# Fitting a nanobody to the helices of ribosomal protein uS2c

How do you grip a surface where greasy side chains lie among lysines and glutamates? A binder has to cover the hydrophobic patches without leaving buried charges unpaired. That is the problem at this largely helical site on small ribosomal subunit protein uS2c (rps2) from Bigelowiella natans. All structures and binding effects here are computed predictions, not measurements.

Target: MNFELKNFNTIRINKNQTILIKTTNLENSSKEDTYQFILKMLKAGVHFGHKIKKWNPKMSPFIYQKLQGIHIIDIIQSYTYLKKACKLVYSKSLTDNYNTFLFVGTKKQSPIPNSIFYHASRCNSFYINNKWLSGMLTNWENTTRSINTLKYLKVYQKTNMFSKLSMKTHSIIDKKKNRLEKYFGGIQNMTSLPSTVILVGQHNEITASKECRKLGINNITILDTDCNPEFVDLFIPANDDSSSSLNLILGELQVAINIGRQKFCENLKTWKNSSSILKQI

Starting nanobody: EVQLVESGGGLVQPGGSLRLSCAASGFTFSDNYMAWYRQAPGKGRELVAGIYPDDSTSYADSVKGRFTISRDNAKNTLYLQMNSLRPEDTAVYYCARDDYTWGSYRYTDHWGQGTLVTVSS

Backbone model:
């Protein structure tokens, strides 16, 4: 019977905290590089879960210990799952299709909406960071109509015909455009369904999760200790409450996406394609 | 060390079938994007089919419905089932591995030597 504890190395987090790292679950990267990245994850607070009473028991395999009334997430599993997620999004980004990725996170009064916007924008991907409307993906025809209406109103507001309308009509059109921008602005340039959705804050985004499952769209989710891992295809057990944890994880996904898009462009050049050259990401 | 060895190529009549195999070693097979490429005489290399780490697949439009990519993670083997073959499918077929080295933010690719598929009457 194999007992994983005998394959641990020890990292000191601060004066009063020590964590064990499972060395046999690490890939063949340099052990020093792996160690330094795990330290970066610890400094970002990736391992801090929720209060013990708020946990979902199905997260038990991903919890390392209890500390000061909260669960501590197993950082080795966070590392391993983040690595797998980065490899997946890299491979999915080997394409000229900018519609591949949709970042979703709408929990108000949290760092999630801002982190989603920041990282999606920096890898030429789409986002929903205000509110997920039921049917945004499963009723794609209706979503496309709303996107087209938004685009139309943005152009219409700049025309001479619009400037001649009454102040009441101006206000009605402005209100409609602002509402559509709020919900659809992050996907207004999306022309087809995504193949992969990156999701933060499972409890707020259960409708999006269900739509992905119905459509067969890959769902990558950051799961804290109060989440249900059975609802997702690929997850990263991690702290979803702190800005530093979210930005580290989403930042790694952002970089992986950008590198895969760069690789695709380089491959086309190497193969001396006679077709159109893909635009830069 | 990464090794990719293709097999299963040959001469086949139009409308026939072939199954290509690629034996892989030296890496974690299930974590990588694996693909089949082909290069016809006088043409550039083109992507035929790919299989992602989550086992989803993609196909070139010219082969959709006729070709099926699959893999057996227990045997570290990638497959390409080619049905309803046409003369324009004549090419050298390559197995390819594409890997993202997370941590160093780099990618590497590896290619097999290729296996020839000839479709003619």
């Amino acid at each position: 019977m194999n007992f994983e504890l005998k394959n641990f190395n020890t990292i000191r987090i601060n004066k009063n905290q020590t964590i064990l790292i499972k060395t046999t679950n690490l890939e063949n990267s340099s052990k020093e590089d792996t160690y330094q990245f795990i330290l970066k994850m610890l400094k970002a607070g990736v391992h801090f879960g929720h209060k013990i009473k708020k946990w979902n028991p199905k997260m038990s395999p991903f919890i390392y210990q209890k500390l000061q009334g909260i669960h501590i997430i197993d950082i080795i599993q966070s590392y391993t799952y983040l690595k797998k997620a980065c490899k997946l999004v890299y491979s999915k980004s080997l394409t000229d299709n900018y519609n591949t990725f949709l970042f979703v996170g709408t929990k108000k009064q949290s760092p999630i909406p801002n982190s989603i916007f920041y990282h999606a924008s920096r890898c030429n991907s789409f986002y929903i960071n205000n509110k997920w409307l039921s049917g945004m993906l499963t009723n794609w025809e209706n979503t496309t109509r709303s996107i087209n209406t938004l685009k139309y109103l943005k152009v219409y507001q700049k025309t001479n015909m619009f400037s001649k309308l009454s102040m009441k009509t101006h206000s009605i059109i402005d209100k409609k455009k602002n509402r559509l921008e709020k919900y659809f602005g992050g996907i207004q340039n999306m022309t087809s369904l995504p193949s992969t959705v990156i999701l933060v804050g499972q409890h707020n985004e259960i409708t999006a999760s269900k739509e992905c499952r119905k459509l067969g769209i890959n769902n990558i989710t950051i799961l804290d200790t109060d989440c249900n891992p059975e609802f997702v295809d690929l997850f990263i057990p991690a702290n979803d409450d702190s800005s530093s944890s979210l930005n580290l994880i989403l930042g790694e996904l952002q970089v992986a996406i950008n590198i895969g898009r760069q690789k695709f462009c380089e491959n086309l050049k190497t193969w001396k394609n006679s077709s159109s050259i893909l635009k830069q990401i | 060390e990464v090794q990719l060895v293709e097999s299963g190529g040959g001469l086949v009549q139009p409308g026939g079938s072939l199954r290509l195999s690629c034996a892989a070693s030296g890496f974690t097979f299930s974590d990588n994007y694996m693909a089949w490429y082909r290069q016809a005489p006088g043409k550039g290399r083109e992507l035929v089919a790919g299989i992602y780490p989550d086992d989803s697949t993609s196909y070139a439009d010219s082969v959709k419905g006729r070709f099926t990519i699959s893999r057996d993670n227990a045997k570290n083997t990638l497959y390409l089932q080619m049905n309803s073959l046409r003369p324009e499918d004549t090419a050298v077929y390559y197995c390819a591995r594409d890997d993202y080295t997370w941590g160093s933010y780099r990618y590497t690719d590896h290619w097999g030597q290729g296996t020839l598929v000839t479709v003619s009457s």

Each mutant carries swaps in the nanobody and is compared with the incumbent, the best design so far.

## Around the target's Lys87 and Ser91

The binder's Pro53, in CDR2, grazes target Leu88 and Ser91, while Asp99, in CDR3, forms a salt bridge with target Lys87. Do P53S and D99T leave binding better or worse?

Result: Far worse, the prediction says. The mutant cannot be placed reliably on the target. Losing the charge pair is a plausible cause, though two swaps are involved.

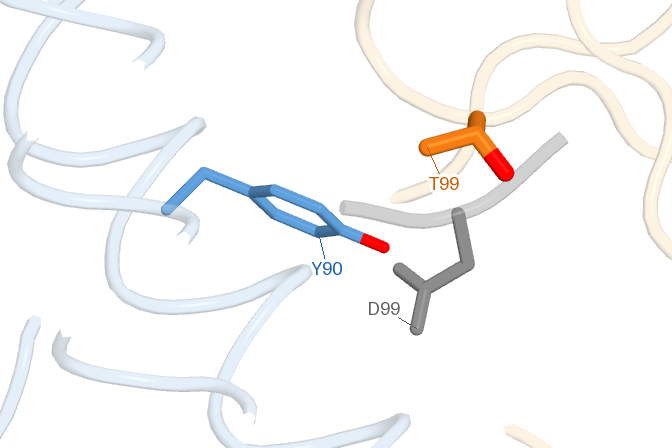
D99T near target Tyr90, with the old binder overlaid on the new pose, the old side chain gray, the new one orange and the target blue. The close-ups each come from a single predicted structure, whose polar contacts are dashed; only those that persist from model to model count as bonds in the text.

Would the nanobody bind better or worse with P53S alongside T108E, which changes a CDR3 threonine with no lasting target contact?

Result: Slightly better in the model, making this the incumbent. Ser53 skims target Leu88 and Glu108 finds no partner, while the framework gains contacts with target Ser275 and Leu278. Since P53S is tolerated here, D99T probably caused the previous collapse.

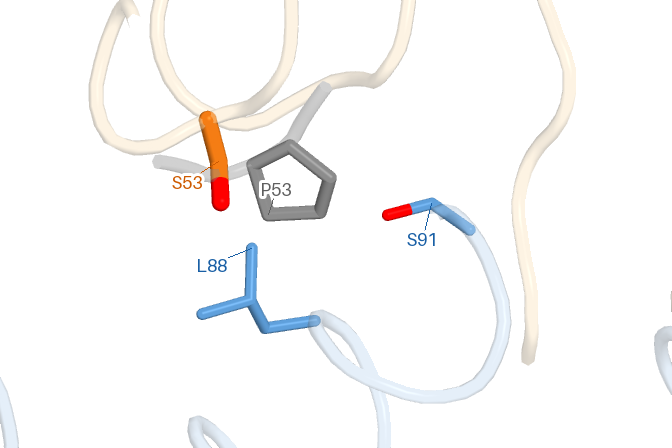
P53S beside target Leu88 and Ser91.

The binder's Tyr52, in CDR2, rests against target Leu88, Ser91 and Lys92. Its Trp102, in CDR3, nestles among target Phe37, Tyr79, Leu82, Lys83 and Cys86 and hydrogen-bonds to Glu252. Would Y52S with W102L be a gain or a loss?

Result: Neither, as predicted, so the incumbent stays. The nanobody repositions, with Ser52 touching only target Ser91. Leu102 keeps the tryptophan's neighbours without the hydrogen bond, suggesting that hydrophobic filling matters most there.

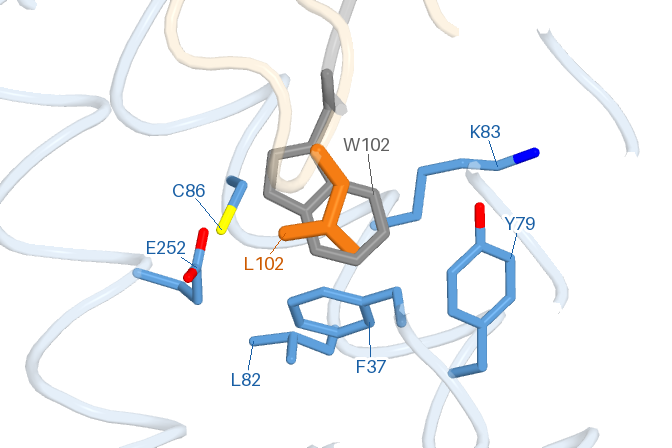
W102L among target Phe37, Tyr79, Leu82, Lys83, Cys86 and Glu252.

## CDR1 and the flanks of CDR3

Neither the binder's Asn32, in CDR1, nor its Glu108 holds on to the target. How do N32D and E108T alter recognition?

Result: Predicted recognition is essentially unchanged, and the swaps are dropped. Asp32 forms a salt bridge with target Lys87, perhaps repaying only the cost of stripping water from the charges.

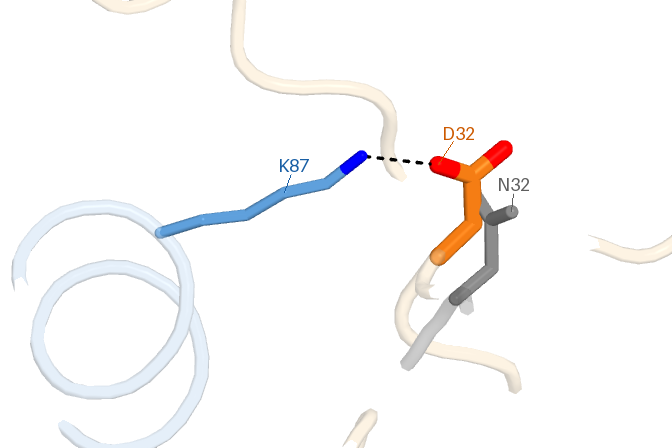
N32D beside target Lys87.

Does N32E, a longer acid at the same unengaged position, leave binding better or worse when paired with E108T?

Result: Neither; computed binding looks about equal, and the incumbent holds. Glu32 also reaches target Lys87, with the binder resettling. That lysine already pairs with binder Asp99 in the incumbent, so another acid may add little.

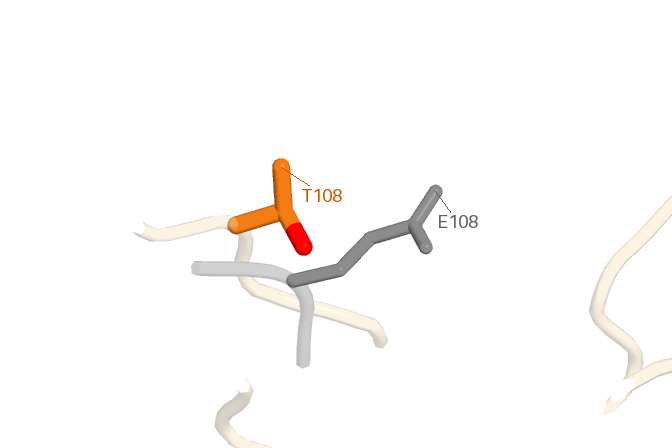
E108T, with no target residue near enough to draw.

The binder's Tyr107, in CDR3, lies against target Tyr90, Ile259 and Lys263, while its Tyr52 covers target Leu88, Ser91 and Lys92. Would it bind better or worse after Y52Q and Y107E?

Result: Far worse, by prediction. In an altered pose, Gln52 hydrogen-bonds to target Ser91 and the Lys87 backbone, while Glu107 merely brushes target Asn28 and Ser29. Position 52 has already tolerated serine, so the likelier problem is a charge replacing the ring at 107, though neither swap is tested alone.

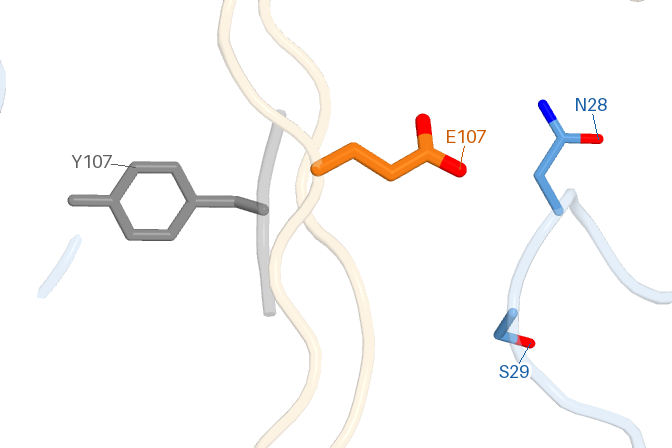
Y107E near target Asn28 and Ser29, with the old binder overlaid on the new pose.

The binder's Ser104, like Glu108, is a CDR3 residue without a regular partner. Would S104D with E108T be a gain or a loss?

Result: Neither one in the model, so nothing carries forward. Asp104 lands near target Asp33. Like charges should repel, but water or loop movement may soften the encounter.

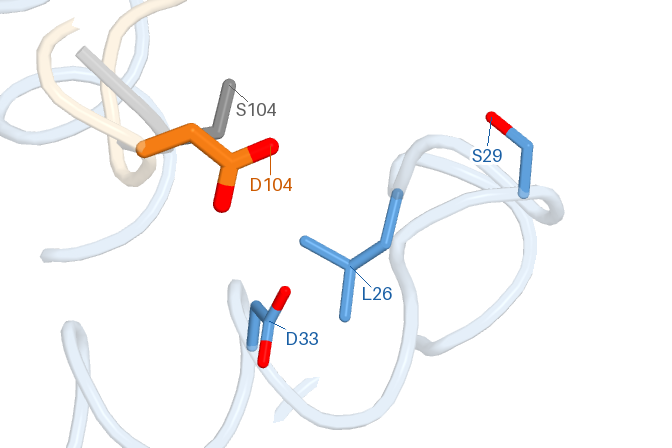
S104D near target Leu26, Ser29 and Asp33.

How does N32A with E108T, again replacing binder residues that sit clear of the target, alter recognition?

Result: Predicted recognition improves slightly. The new incumbent carries Ala32 and Ser53, with Thr108 restored. Neither swapped residue engages the target, but the backbone of binder Tyr100 gains a hydrogen bond to target Lys87. The matching aspartate and glutamate mutants only tied, so alanine may help indirectly by letting the loops settle.

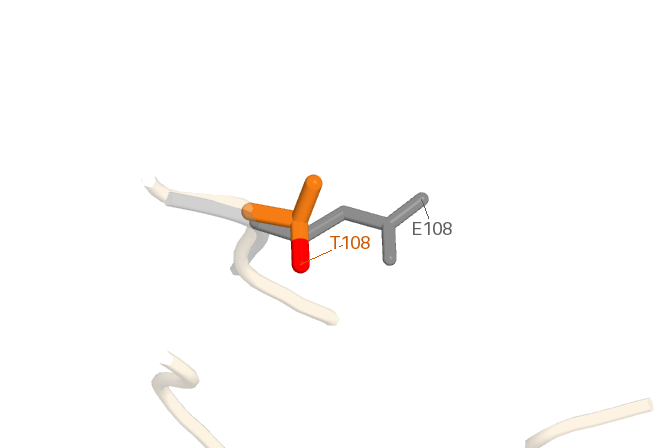
E108T, with no target residue within drawing range.

## The CDR3 tip and its surroundings

The binder's Gly103 follows Trp102 but makes no persistent contact of its own. Does G103P leave binding better or worse?

Result: Better, the model predicts, and Pro103 joins the incumbent. Its ring presses against target Asp33 and Phe37. This lone swap probably works by extending the nonpolar surface beside Trp102, and it may also stiffen the loop.

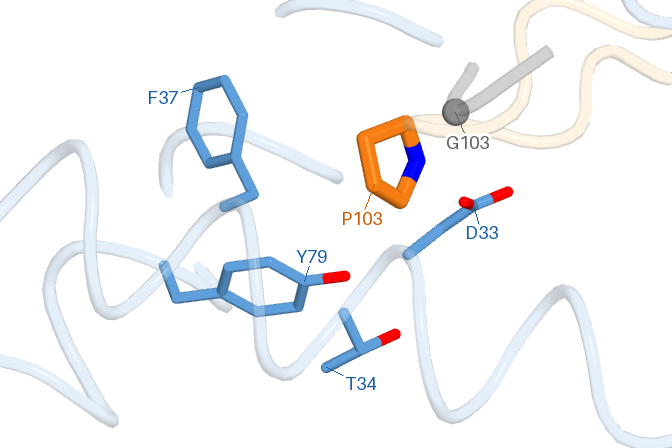
G103P beside target Asp33, Thr34, Phe37 and Tyr79.

The binder's Ser104 now skims target Asp33, while its Ala32 remains unengaged. Would it bind better or worse after A32N and S104G?

Result: Slightly worse, as computed. Gly104 grazes target Lys22, Asn32 finds no partner, and binder Tyr100 loses its backbone bond to target Lys87. Either that loss or a floppier loop could be responsible.

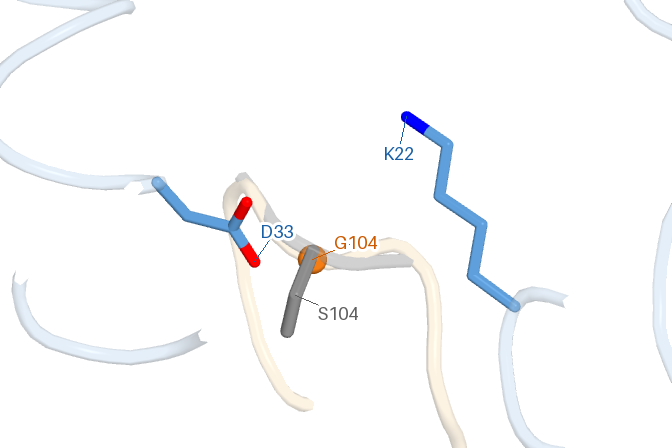
S104G with target Lys22 and Asp33.

The binder's Tyr105 hydrogen-bonds to target Glu252 and leans on Val255 and Ile259; its Ser58, in CDR2, has no stable contact. Would S58H with Y105H be a gain or a loss?

Result: Neither is predicted, and the incumbent remains. His105 keeps the bond to target Glu252 and touches Val255 and Ala256, so another polar ring seems adequate. The binder moves, bringing His58 against target Thr95. New hydrogen bonds elsewhere may offset the loss of the salt bridge and backbone bond to target Lys87.

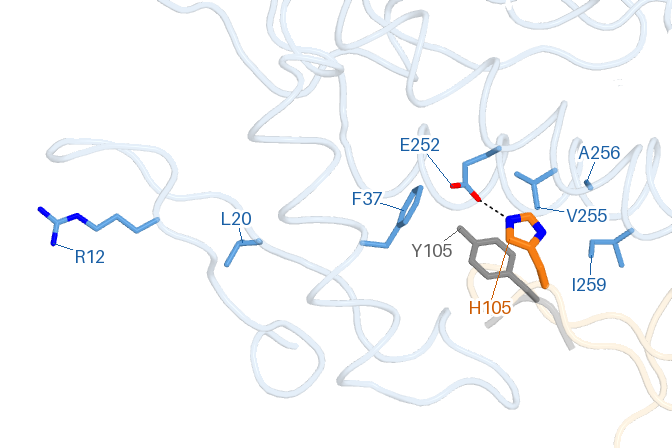
Y105H with target residues including Glu252, Val255, Ala256 and Ile259.

The binder's Pro103 covers target Asp33 and Phe37, whereas its Ala32 and Thr101 lack steady partners. How do A32N, T101K and P103G alter recognition?

Result: Recognition worsens in the model. None of the new residues engages the target. Losing the proline's contacts is the simplest explanation, though the other swaps may contribute.

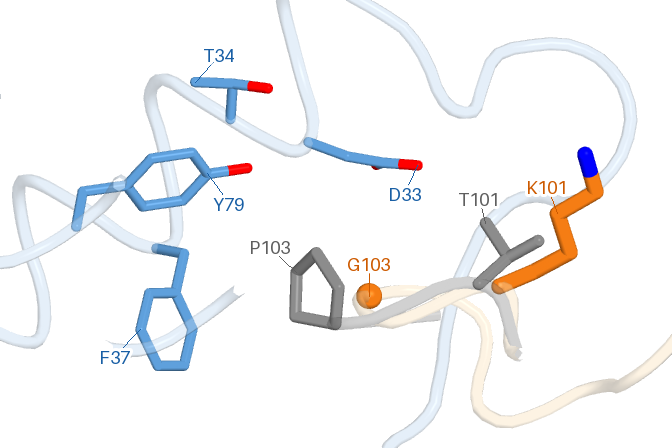
P103G and T101K near target Asp33, Thr34, Phe37 and Tyr79.

The binder's Arg97, at the base of CDR3, has no consistent contact with the target. Does R97A, together with A32N and P103G, leave binding better or worse?

Result: Far worse, by prediction. Gly103 and Ala97 sit unengaged, and Asn32 only brushes target Lys87. The binder reorients, separating its Asp99 from target Lys87 and its Tyr100 from target Cys86. The drop exceeds that of the previous mutant, which shares A32N and P103G, hinting that Arg97 supports the loop's shape.

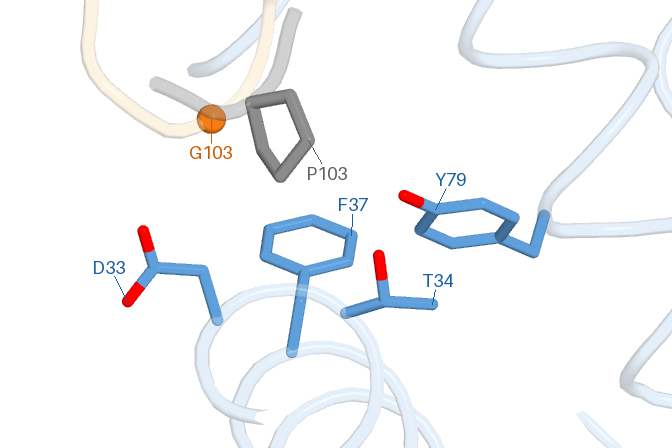
P103G beside target Asp33, Thr34, Phe37 and Tyr79.

The binder's Ser53 grazes target Leu88, its Ser58 is free, and its Pro103 meets target Asp33 and Phe37. Would it bind better or worse after S53N, S58H and P103L?

Result: Neither; binding is expected to be similar, so the incumbent stands. Asn53 hydrogen-bonds to target Ser91 and His58 meets target Thr95 and Tyr98, while the framework loses contacts with target Trp271 and gains others with Lys279. Leu103 lies against target Phe37 and Tyr79, suggesting that another nonpolar residue can stand in for proline.

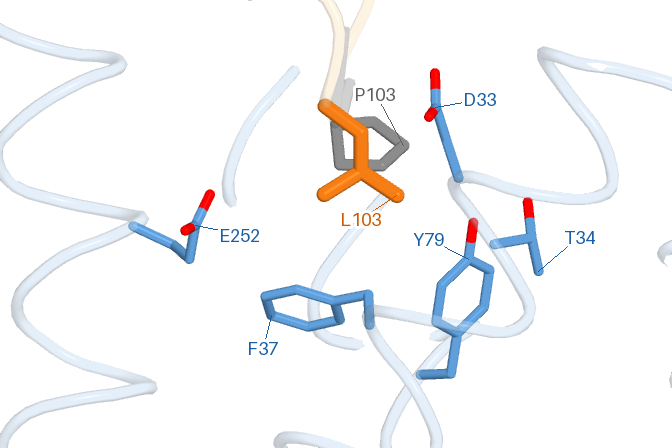
P103L among target Asp33, Thr34, Phe37, Tyr79 and Glu252.

## The whole interface

The best design carries N32A, P53S and G103P, and is predicted to bind far better than the starting nanobody.

Final sequence: EVQLVESGGGLVQPGGSLRLSCAASGFTFSDAYMAWYRQAPGKGRELVAGIYSDDSTSYADSVKGRFTISRDNAKNTLYLQMNSLRPEDTAVYYCARDDYTWPSYRYTDHWGQGTLVTVSS

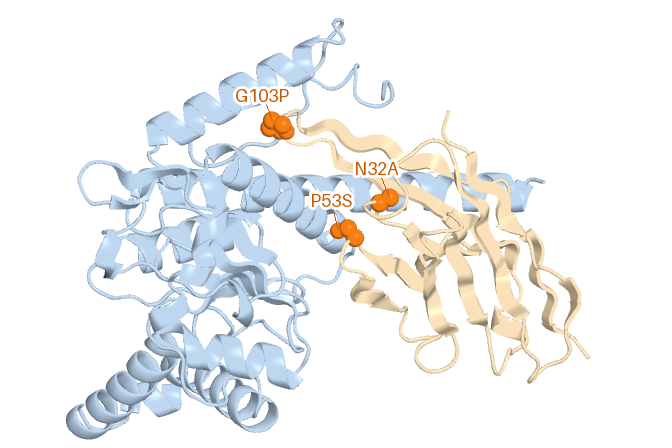
The final complex, with the target pale blue, the binder pale orange and the side chains that differ from the start as orange spheres.

The predictions favor a CDR3 that lays hydrophobic side chains across the target's helices. Binder Tyr100 and Tyr107 cover target Tyr90 and Ile259. Position 102 suits a bulky hydrophobe, and 105 a ring that can hydrogen-bond to target Glu252. Proline at 103, against target Phe37, is the one gain traced to a lone swap.

Around that core, binder Asp99 and Asp109 pair with target Lys87 and Lys263, respectively. Binder Tyr33 and Tyr52 flank target Ser91, and the framework rests against target Trp271. Alanine appears mildly preferred at binder position 32, where added salt bridges bring no evident benefit.

The predictions argue against glycine at 103 and, on the less direct evidence of combined swaps, against removing Asp99, putting an acid at 107 or trimming Arg97.